Designing a minibinder against a Sphingomonas DUF6916 protein

The binder covers a surface of the target, a DUF6916 domain-containing protein from Sphingomonas, where exposed strands meet loops and both ends of the chain. Aromatic side chains lie there among charged ones. All structures and binding outcomes here are computed, not measured.

Target sequence: MTDTQPLPRQIKIEEFLPLVDKTFEVHCDPRNVHLTLIKAIPGRQRAFDDRPPFTLIFHSTPDILLVDGLYVMKSAGFGPDSIFIAPTVAAPGAAPGYYYQAVFN

Starting binder, 91 residues: SEDDDELIMAAIEKGQGYTSHIKELPDGTVELYMYFNLRNRRIPVRATITPRGFRIRFVRVPPDISPRLLERVREVVSEKAEKVRRYYFGR

Computed backbone of the complex, before any changes:
Amino acid sequence: MTDTQPLPRQIKIEEFLPLVDKTFEVHCDPRNVHLTLIKAIPGRQRAFDDRPPFTLIFHSTPDILLVDGLYVMKSAGFGPDSIFIAPTVAAPGAAPGYYYQAVFN
Amino acid sequence: SEDDDELIMAAIEKGQGYTSHIKELPDGTVELYMYFNLRNRRIPVRATITPRGFRIRFVRVPPDISPRLLERVREVVSEKAEKVRRYYFGR
Repeated sequence: MTDTQPLPRQIKIEEFLPLVDKTFEVHCDPRNVHLTLIKAIPGRQRAFDDRPPFTLIFHSTPDILLVDGLYVMKSAGFGPDSIFIAPTVAAPGAAPGYYYQAVFN
Repeated sequence: SEDDDELIMAAIEKGQGYTSHIKELPDGTVELYMYFNLRNRRIPVRATITPRGFRIRFVRVPPDISPRLLERVREVVSEKAEKVRRYYFGR
């Protein structure tokens, strides 16, 4: 069978670099929540990779705790689009709250 | 569950939920290891790559995983394996 389905768009780090320190709305039940994008970290691109890999780090205030999952997220100039995020450890000395990563390969 | 497998496939479509690394063997073959790890599913996959092509092996498969997710994982590993093959052995 020939695969004629359109491929999903390729999300790139350049979409997030201007949004560092900005708020993302995260669509959740019963209410949407907000995360701040605090880092967009380029990874090492290998010659056979189509997209440079990268990692996003998001932060929430302590009253918001998300489980790992695929969430519709949006900010100025981004989305709405689905991004998988998972809890990660805070850096030493980090502000209170919870931290999440989204890893793109 | 099937709902979890659909979420996993959606994440994989965005390039999320897996890592990969390359090992060059002394005999000139190249191994590609891809580890899919989402929603507590862990799917380790190895591709053995030569100038003529590649062969994919699932190292272990959870018994209740959907055929659709397995096929999608195979497709993703195959796409990467062919790019790796062309880089090391072709044009």

Each step makes replacements in the running best, initially the starting binder, and is compared with it. Residues belong to the binder unless marked as the target's.

1. Problem: Glutamate 13 to lysine, isoleucine 22 to leucine and lysine 83 to arginine come together. Glu13 in helix 1 grazes target Pro8, Ile22 in strand 1 rests on target Phe48, and Lys83 in helix 2 forms a salt bridge with target Asp50. Is predicted binding tighter or looser? Solution: Much looser, with no reliable pose. The charge reversal is the most drastic chemical change, but its effect is not isolated. The starting binder stays.

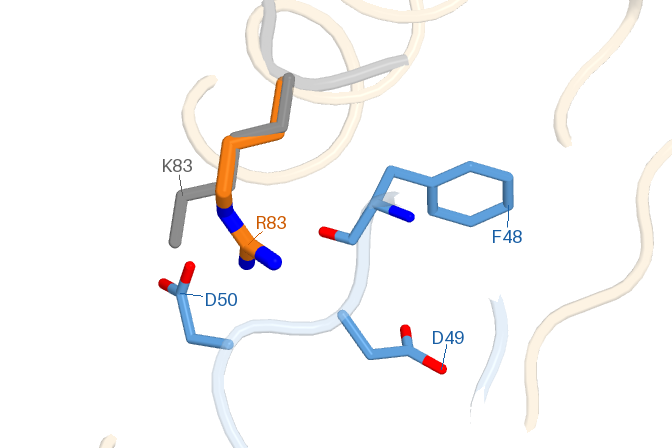
Lysine 83 to arginine, overlaid on the earlier pose by target Phe48, Asp49 and Asp50, with the old side chain gray, the new one orange and target residues blue. Dashes in these pictures mark polar contacts in a single prediction; the text goes by what most predictions agree on, which may be fewer bonds.

2. Problem: Isoleucine 22 to valine shortens a side chain lying against target Phe48. Do the predictions support prioritizing it? Solution: Yes; predicted binding rises, and this becomes the running best. Val22 still meets the ring, so the contacts do not explain the gain. Perhaps the smaller side chain, still branched and suited to a strand, fits more easily.

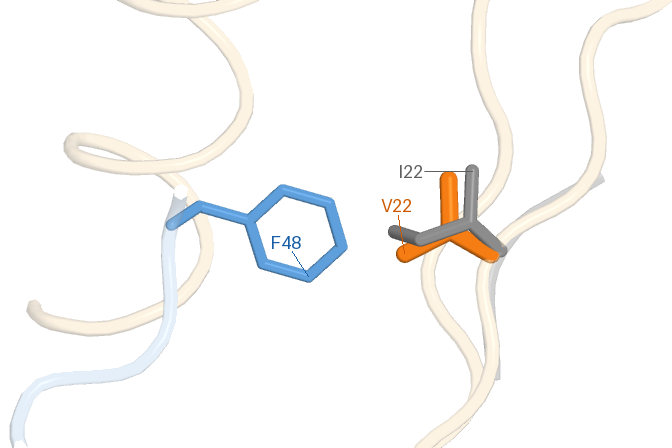
Isoleucine 22 to valine, beside target Phe48.

3. Problem: Asparagine 37 to leucine alters a strand 2 residue with no lasting target contact. Does predicted binding go up, down or stay flat? Solution: Down, so it is dropped. Leu37 only brushes target Phe84 and Val103. New hydrogen bonds form nearby, but Lys14 loses its salt bridge to target Asp81, Gly15 a bond to target Asn105, and Gln16 its packing against target Phe84. The rearrangement seems to cost more than it returns.

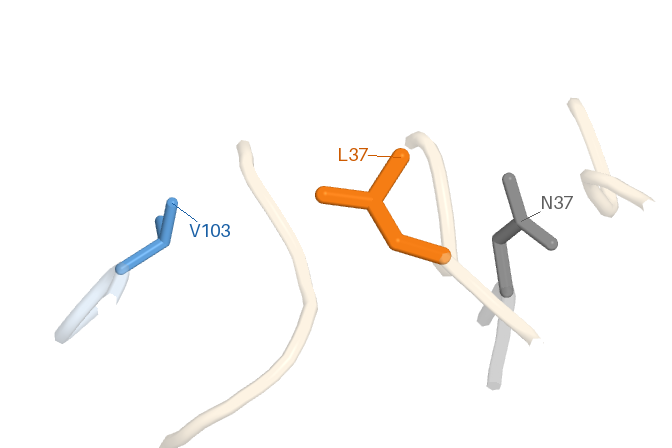
Asparagine 37 to leucine, near target Val103.

4. Problem: Consider lysine 14 to tyrosine, asparagine 40 to glycine and tyrosine 88 to phenylalanine. Lys14 in helix 1 engages target Arg51, Asp81 and Ser82, loop residue Asn40 has no steady partner, and Tyr88 in helix 2 skims target Phe48. Tighter or looser in the model? Solution: Tighter, and all three carry forward. The pose shifts: Tyr14 lies along target Pro8, Arg9 and Gln10, while Leu7 and Ala11 leave target Leu70 and Phe84 for the target's N-terminal segment. Gly40 and Phe88 make only glancing contacts. The broad tyrosine ring may favor this seating, though it is never tested alone.

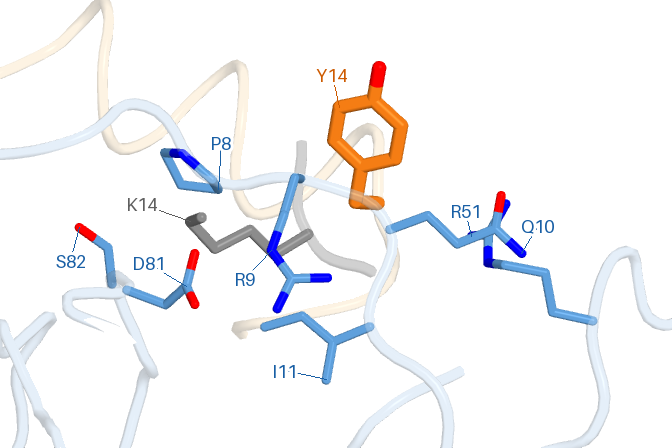
Lysine 14 to tyrosine, with target Pro8 to Ile11, Arg51, Asp81 and Ser82.

5. Problem: Take glutamate 6 to tryptophan, leucine 7 to tyrosine and glycine 15 to tyrosine. In helix 1, Glu6 brushes target Leu7, and Leu7 rests on target Gln5 and Leu7. The loop backbone at Gly15 hydrogen-bonds to target Asn105. Is this a priority on predicted binding? Solution: No; it falls sharply and no dependable complex emerges. The added rings may crowd the interface, and the variant is set aside.

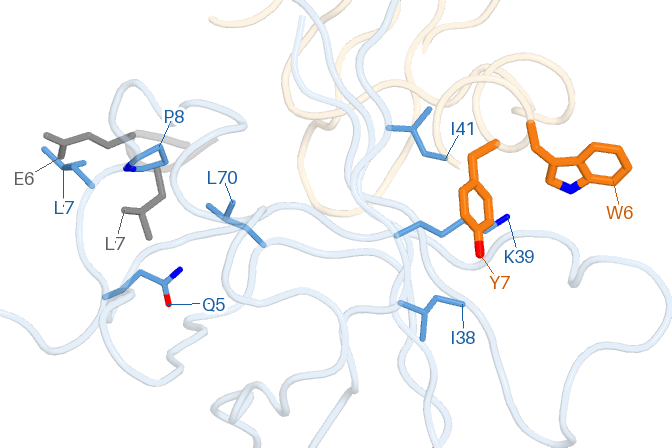
Leucine 7 to tyrosine and glutamate 6 to tryptophan, overlaid on the earlier pose near target Gln5, Leu7, Pro8 and Leu70.

6. Problem: The replacements are alanine 10 to serine, alanine 11 to aspartate and lysine 83 to alanine. Both helix 1 alanines sit against target Pro8, and Lys83 pairs with target Asp50. Up, down or flat for computed binding? Solution: Far down, with no trustworthy pose, so none is kept. Polar groups beside the proline and removal of the salt bridge could each contribute.

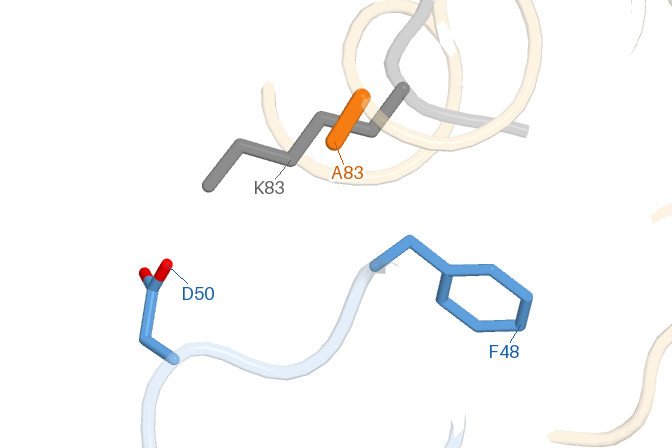
Lysine 83 to alanine, near target Phe48 and Asp50.

7. Problem: Glutamate 6 to alanine joins tyrosine 14 to asparagine and glutamine 16 to tyrosine. Glu6 grazes target Leu7, and Tyr14 covers target Pro8 to Gln10. Loop residue Gln16 hydrogen-bonds to the backbone of target Ser82 and Phe84 and leans on target Phe104. Is the modelled grip tighter or looser? Solution: Much looser, and the running best stands. Asn14 bonds to the target backbone and Tyr16 packs widely, but the bond to target Phe84 disappears, as do the links from Asn37 and Arg42 to target Asp68. The new contacts apparently cannot compensate.

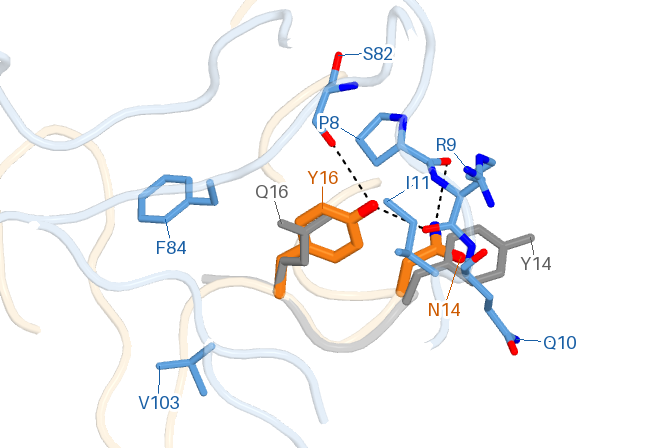
Glutamine 16 to tyrosine and tyrosine 14 to asparagine, among target Pro8 to Ile11, Ser82, Phe84 and Val103.

8. Problem: Arginine 42 to lysine changes a strand 3 residue that forms a salt bridge with target Asp68. Should it be prioritized? Solution: No particular reason; predicted binding is about unchanged, and Arg42 stays. Lys42 hardly reaches the aspartate, suggesting that this bridge contributes little.

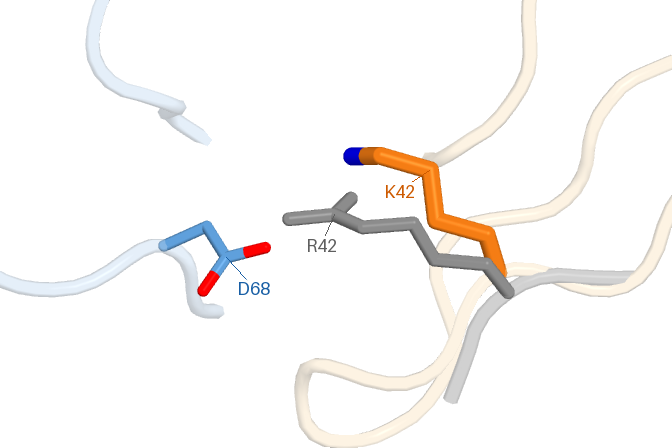
Arginine 42 to lysine, beside target Asp68.

9. Problem: Next come glutamine 16 to phenylalanine, glycine 17 to tyrosine and asparagine 37 to lysine. Gln16 bonds to the target backbone, and its loop neighbor Gly17 skims target Phe84 and Val103. Asn37 now bonds to target Asp68 and contacts target Phe84. Is predicted binding up, down or flat? Solution: Steeply down, without a credible pose, and the set is discarded. Phenylalanine lacks glutamine's hydrogen-bonding amide, and adjacent rings may overfill the loop.

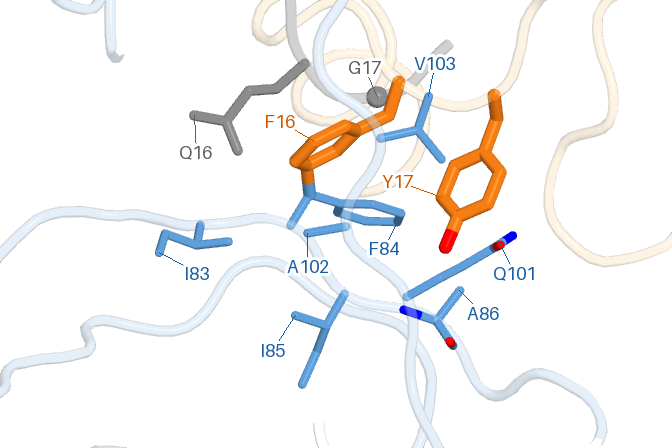
Glutamine 16 to phenylalanine and glycine 17 to tyrosine, by target Ile83 to Ala86 and Gln101 to Val103.

10. Problem: Try alanine 11 to valine, tyrosine 14 to serine and tyrosine 18 to glutamate. Ala11 and Tyr14 both meet target Pro8, while Tyr18 in strand 1 lies against target Asn105 and bonds to it through its backbone. Tighter or looser, as predicted? Solution: Far looser; the binder finds no clear placement, and nothing carries forward. Losing both rings plausibly strips away useful packing surface.

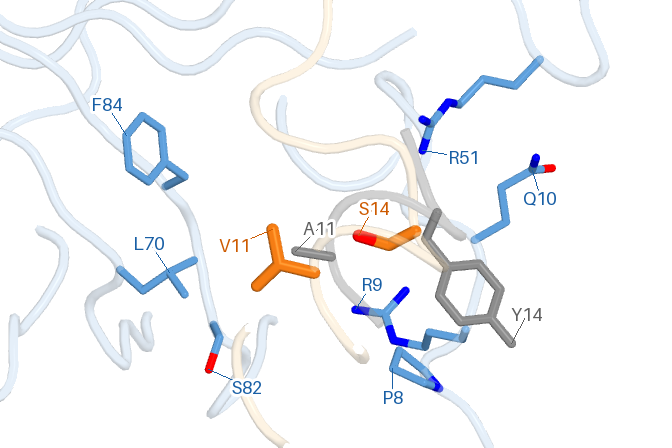
Tyrosine 14 to serine and alanine 11 to valine, near target Pro8 to Gln10, Leu70 and Phe84.

11. Problem: This step combines leucine 7 to isoleucine, glutamine 16 to lysine and lysine 83 to tyrosine. The old residues contact, respectively, the target's N-terminal segment, the strand around target Phe84, and target Asp50. Does it merit priority? Solution: No; expected binding drops heavily and the pose is uncertain. Lysine cannot both donate and accept hydrogen bonds as glutamine does, and tyrosine cannot form the salt bridge. Either may matter, and the running best remains.

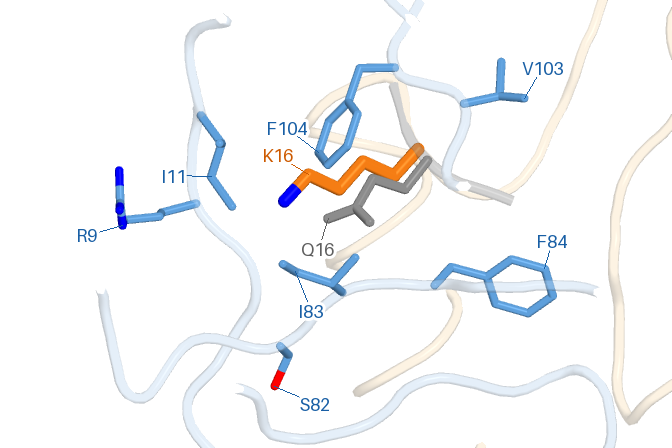
Glutamine 16 to lysine, overlaid on the earlier pose near target Ser82, Phe84 and Phe104.

12. Problem: Alanine 11 to serine accompanies glycine 15 to leucine and glutamine 16 to leucine. Ala11 touches target Pro8, while Gly15 and Gln16 hydrogen-bond to target Asn105, Ser82 and Phe84. Up, down or flat in the prediction? Solution: Far down, with no settled complex, so these are dropped. Leucines may restrict the loop's shape, and their side chains offer no hydrogen bonds.

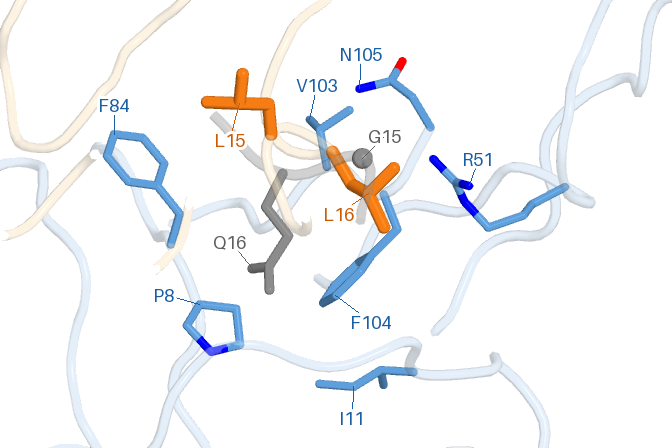
Glutamine 16 to leucine and glycine 15 to leucine, overlaid on the earlier pose near target Phe84, Phe104 and Asn105.

13. Problem: Consider alanine 11 to leucine, asparagine 37 to histidine and tyrosine 87 to arginine. Ala11 meets target Pro8, Asn37 meets target Asp68 and Phe84, and Tyr87 in helix 2 covers target Ala47 and Phe48. Is computed binding tighter or looser? Solution: Much looser, and the variant is not kept. Leu11 reaches target Leu70 and Phe84, and His37 preserves asparagine's contacts. Arg87, however, only grazes target Arg46, and both Val22 and Lys80 lose hold of target Phe48. Disruption around that ring is a likely cause.

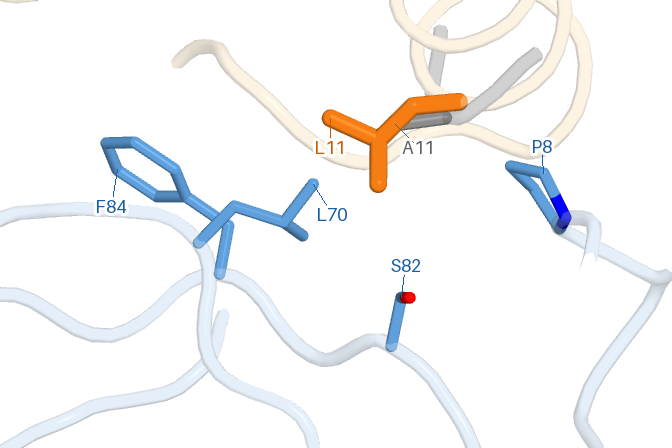
Alanine 11 to leucine, with target Pro8, Leu70, Ser82 and Phe84.

14. Problem: The replacements are leucine 7 to histidine, alanine 10 to aspartate and glycine 17 to isoleucine. Leu7 and Ala10 rest on the target's N-terminal segment, and Gly17 brushes target Phe84 and Val103. Would the predictions put this first in line? Solution: No; modelled binding falls steeply, no firm pose appears, and the set is dropped. Polar groups on a packing face or bulk in the loop could be responsible.

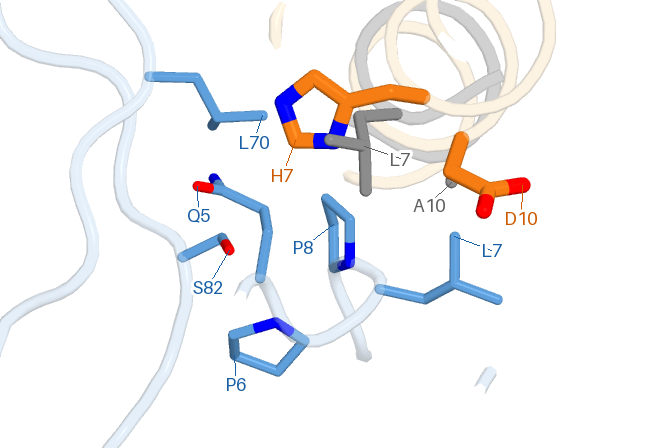
Leucine 7 to histidine and alanine 10 to aspartate, overlaid on the earlier pose near target Gln5 to Pro8.

15. Problem: Glutamine 16 to glycine removes the side chain that reaches target Ser82, Phe84 and Phe104. Is predicted binding up, down or flat? Solution: Sharply down, with no reliable pose, so Gln16 stays. This lone replacement suggests that the glutamine anchors the loop, consistent with every other variant at this position, though glycine's flexibility may add to the loss.

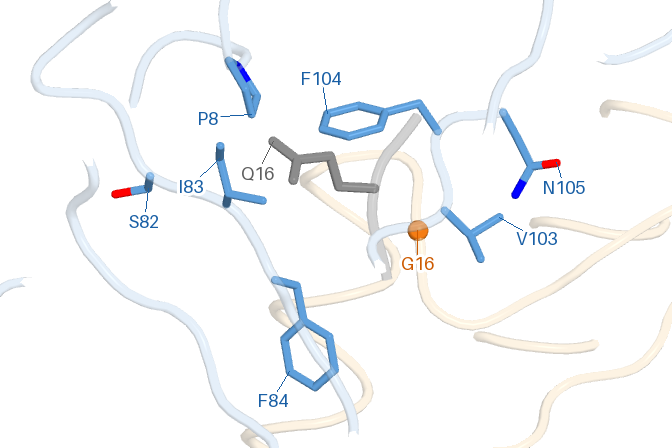
Glutamine 16 to glycine, near target Ser82, Phe84 and Phe104.

16. Problem: Take tyrosine 14 to proline, arginine 39 to leucine and lysine 80 to leucine. Tyr14 covers target Pro8 to Gln10, and loop residue Arg39 has no steady partner. Lys80 in helix 2 pairs with target Asp49 and bonds to the backbone of target Phe48, close to target Arg46. Tighter or looser in the model? Solution: Far looser, with no convincing placement, and none is retained. Proline may distort helix 1, while leucine gives up the polar contacts of Lys80.

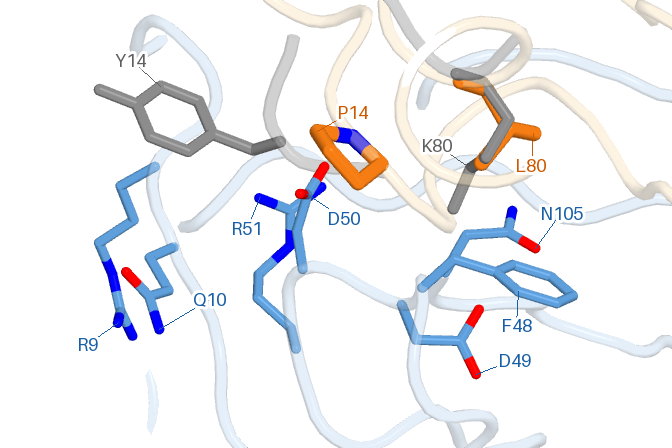
Tyrosine 14 to proline and lysine 80 to leucine, overlaid on the earlier pose near target Arg9, Gln10, Phe48 and Asp49.

17. Problem: Serine 20 to isoleucine comes with isoleucine 43 to valine and leucine 70 to arginine. Ser20 in strand 1 hydrogen-bonds to target Arg46, while Ile43 in strand 3 and Leu70 in helix 2 lack steady target contacts. Should this variant be prioritized? Solution: Yes; predicted binding rises, and it becomes the running best. Ile20 only skims target Arg46 and Asn105, and Val43 and Arg70 still have no steady partner. Lys80 switches from target Asp49 to Asp50, and Arg42 loses its salt bridge. These contacts do not explain the gain; an effect on the binder's own fold is possible.

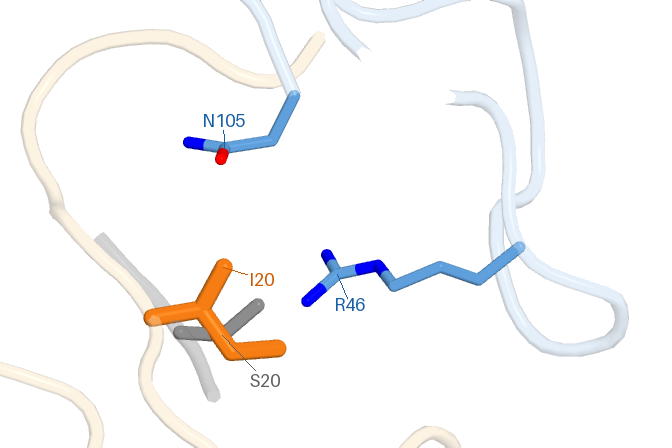
Serine 20 to isoleucine, near target Arg46 and Asn105.

The overall best carries the replacements from steps 2, 4 and 17. Its modelled interface is confident, and it is predicted to bind far better than the starting binder.

Final sequence: SEDDDELIMAAIEYGQGYTIHVKELPDGTVELYMYFNLRGRRVPVRATITPRGFRIRFVRVPPDISPRLRERVREVVSEKAEKVRRYFFGR

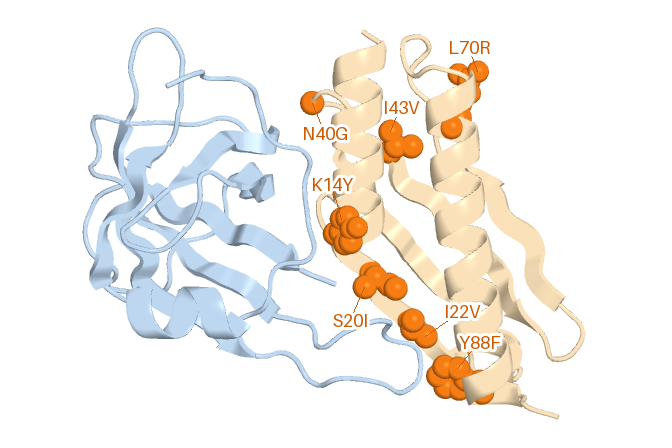
The final complex, with the target pale blue, the binder pale orange and side chains that differ from the start as orange spheres.

The predictions favor a binder that holds three areas. At the target's N-terminal segment, they favor nonpolar Leu7, small Ala10 and Ala11, and an aromatic Tyr14. In the center, they favor Gln16, whose amide bonds to the backbone of target Ser82 and Phe84, flanked by glycines. Nearby, Gly15 and Tyr18 hold target Asn105, and polar Asn37 meets target Asp68. Around target Phe48, they favor compact Val22 and Val84 and aromatic Tyr87, with positively charged Lys80 and Lys83 facing target Asp50.

The predictions argue against bulk in the glycine loop, polar or acidic groups against target Pro8, and loss of the rings at positions 14, 18 and 87, while the Arg42 salt bridge appears dispensable. Most of these cautions rest on combined replacements; the firmest is to keep Gln16.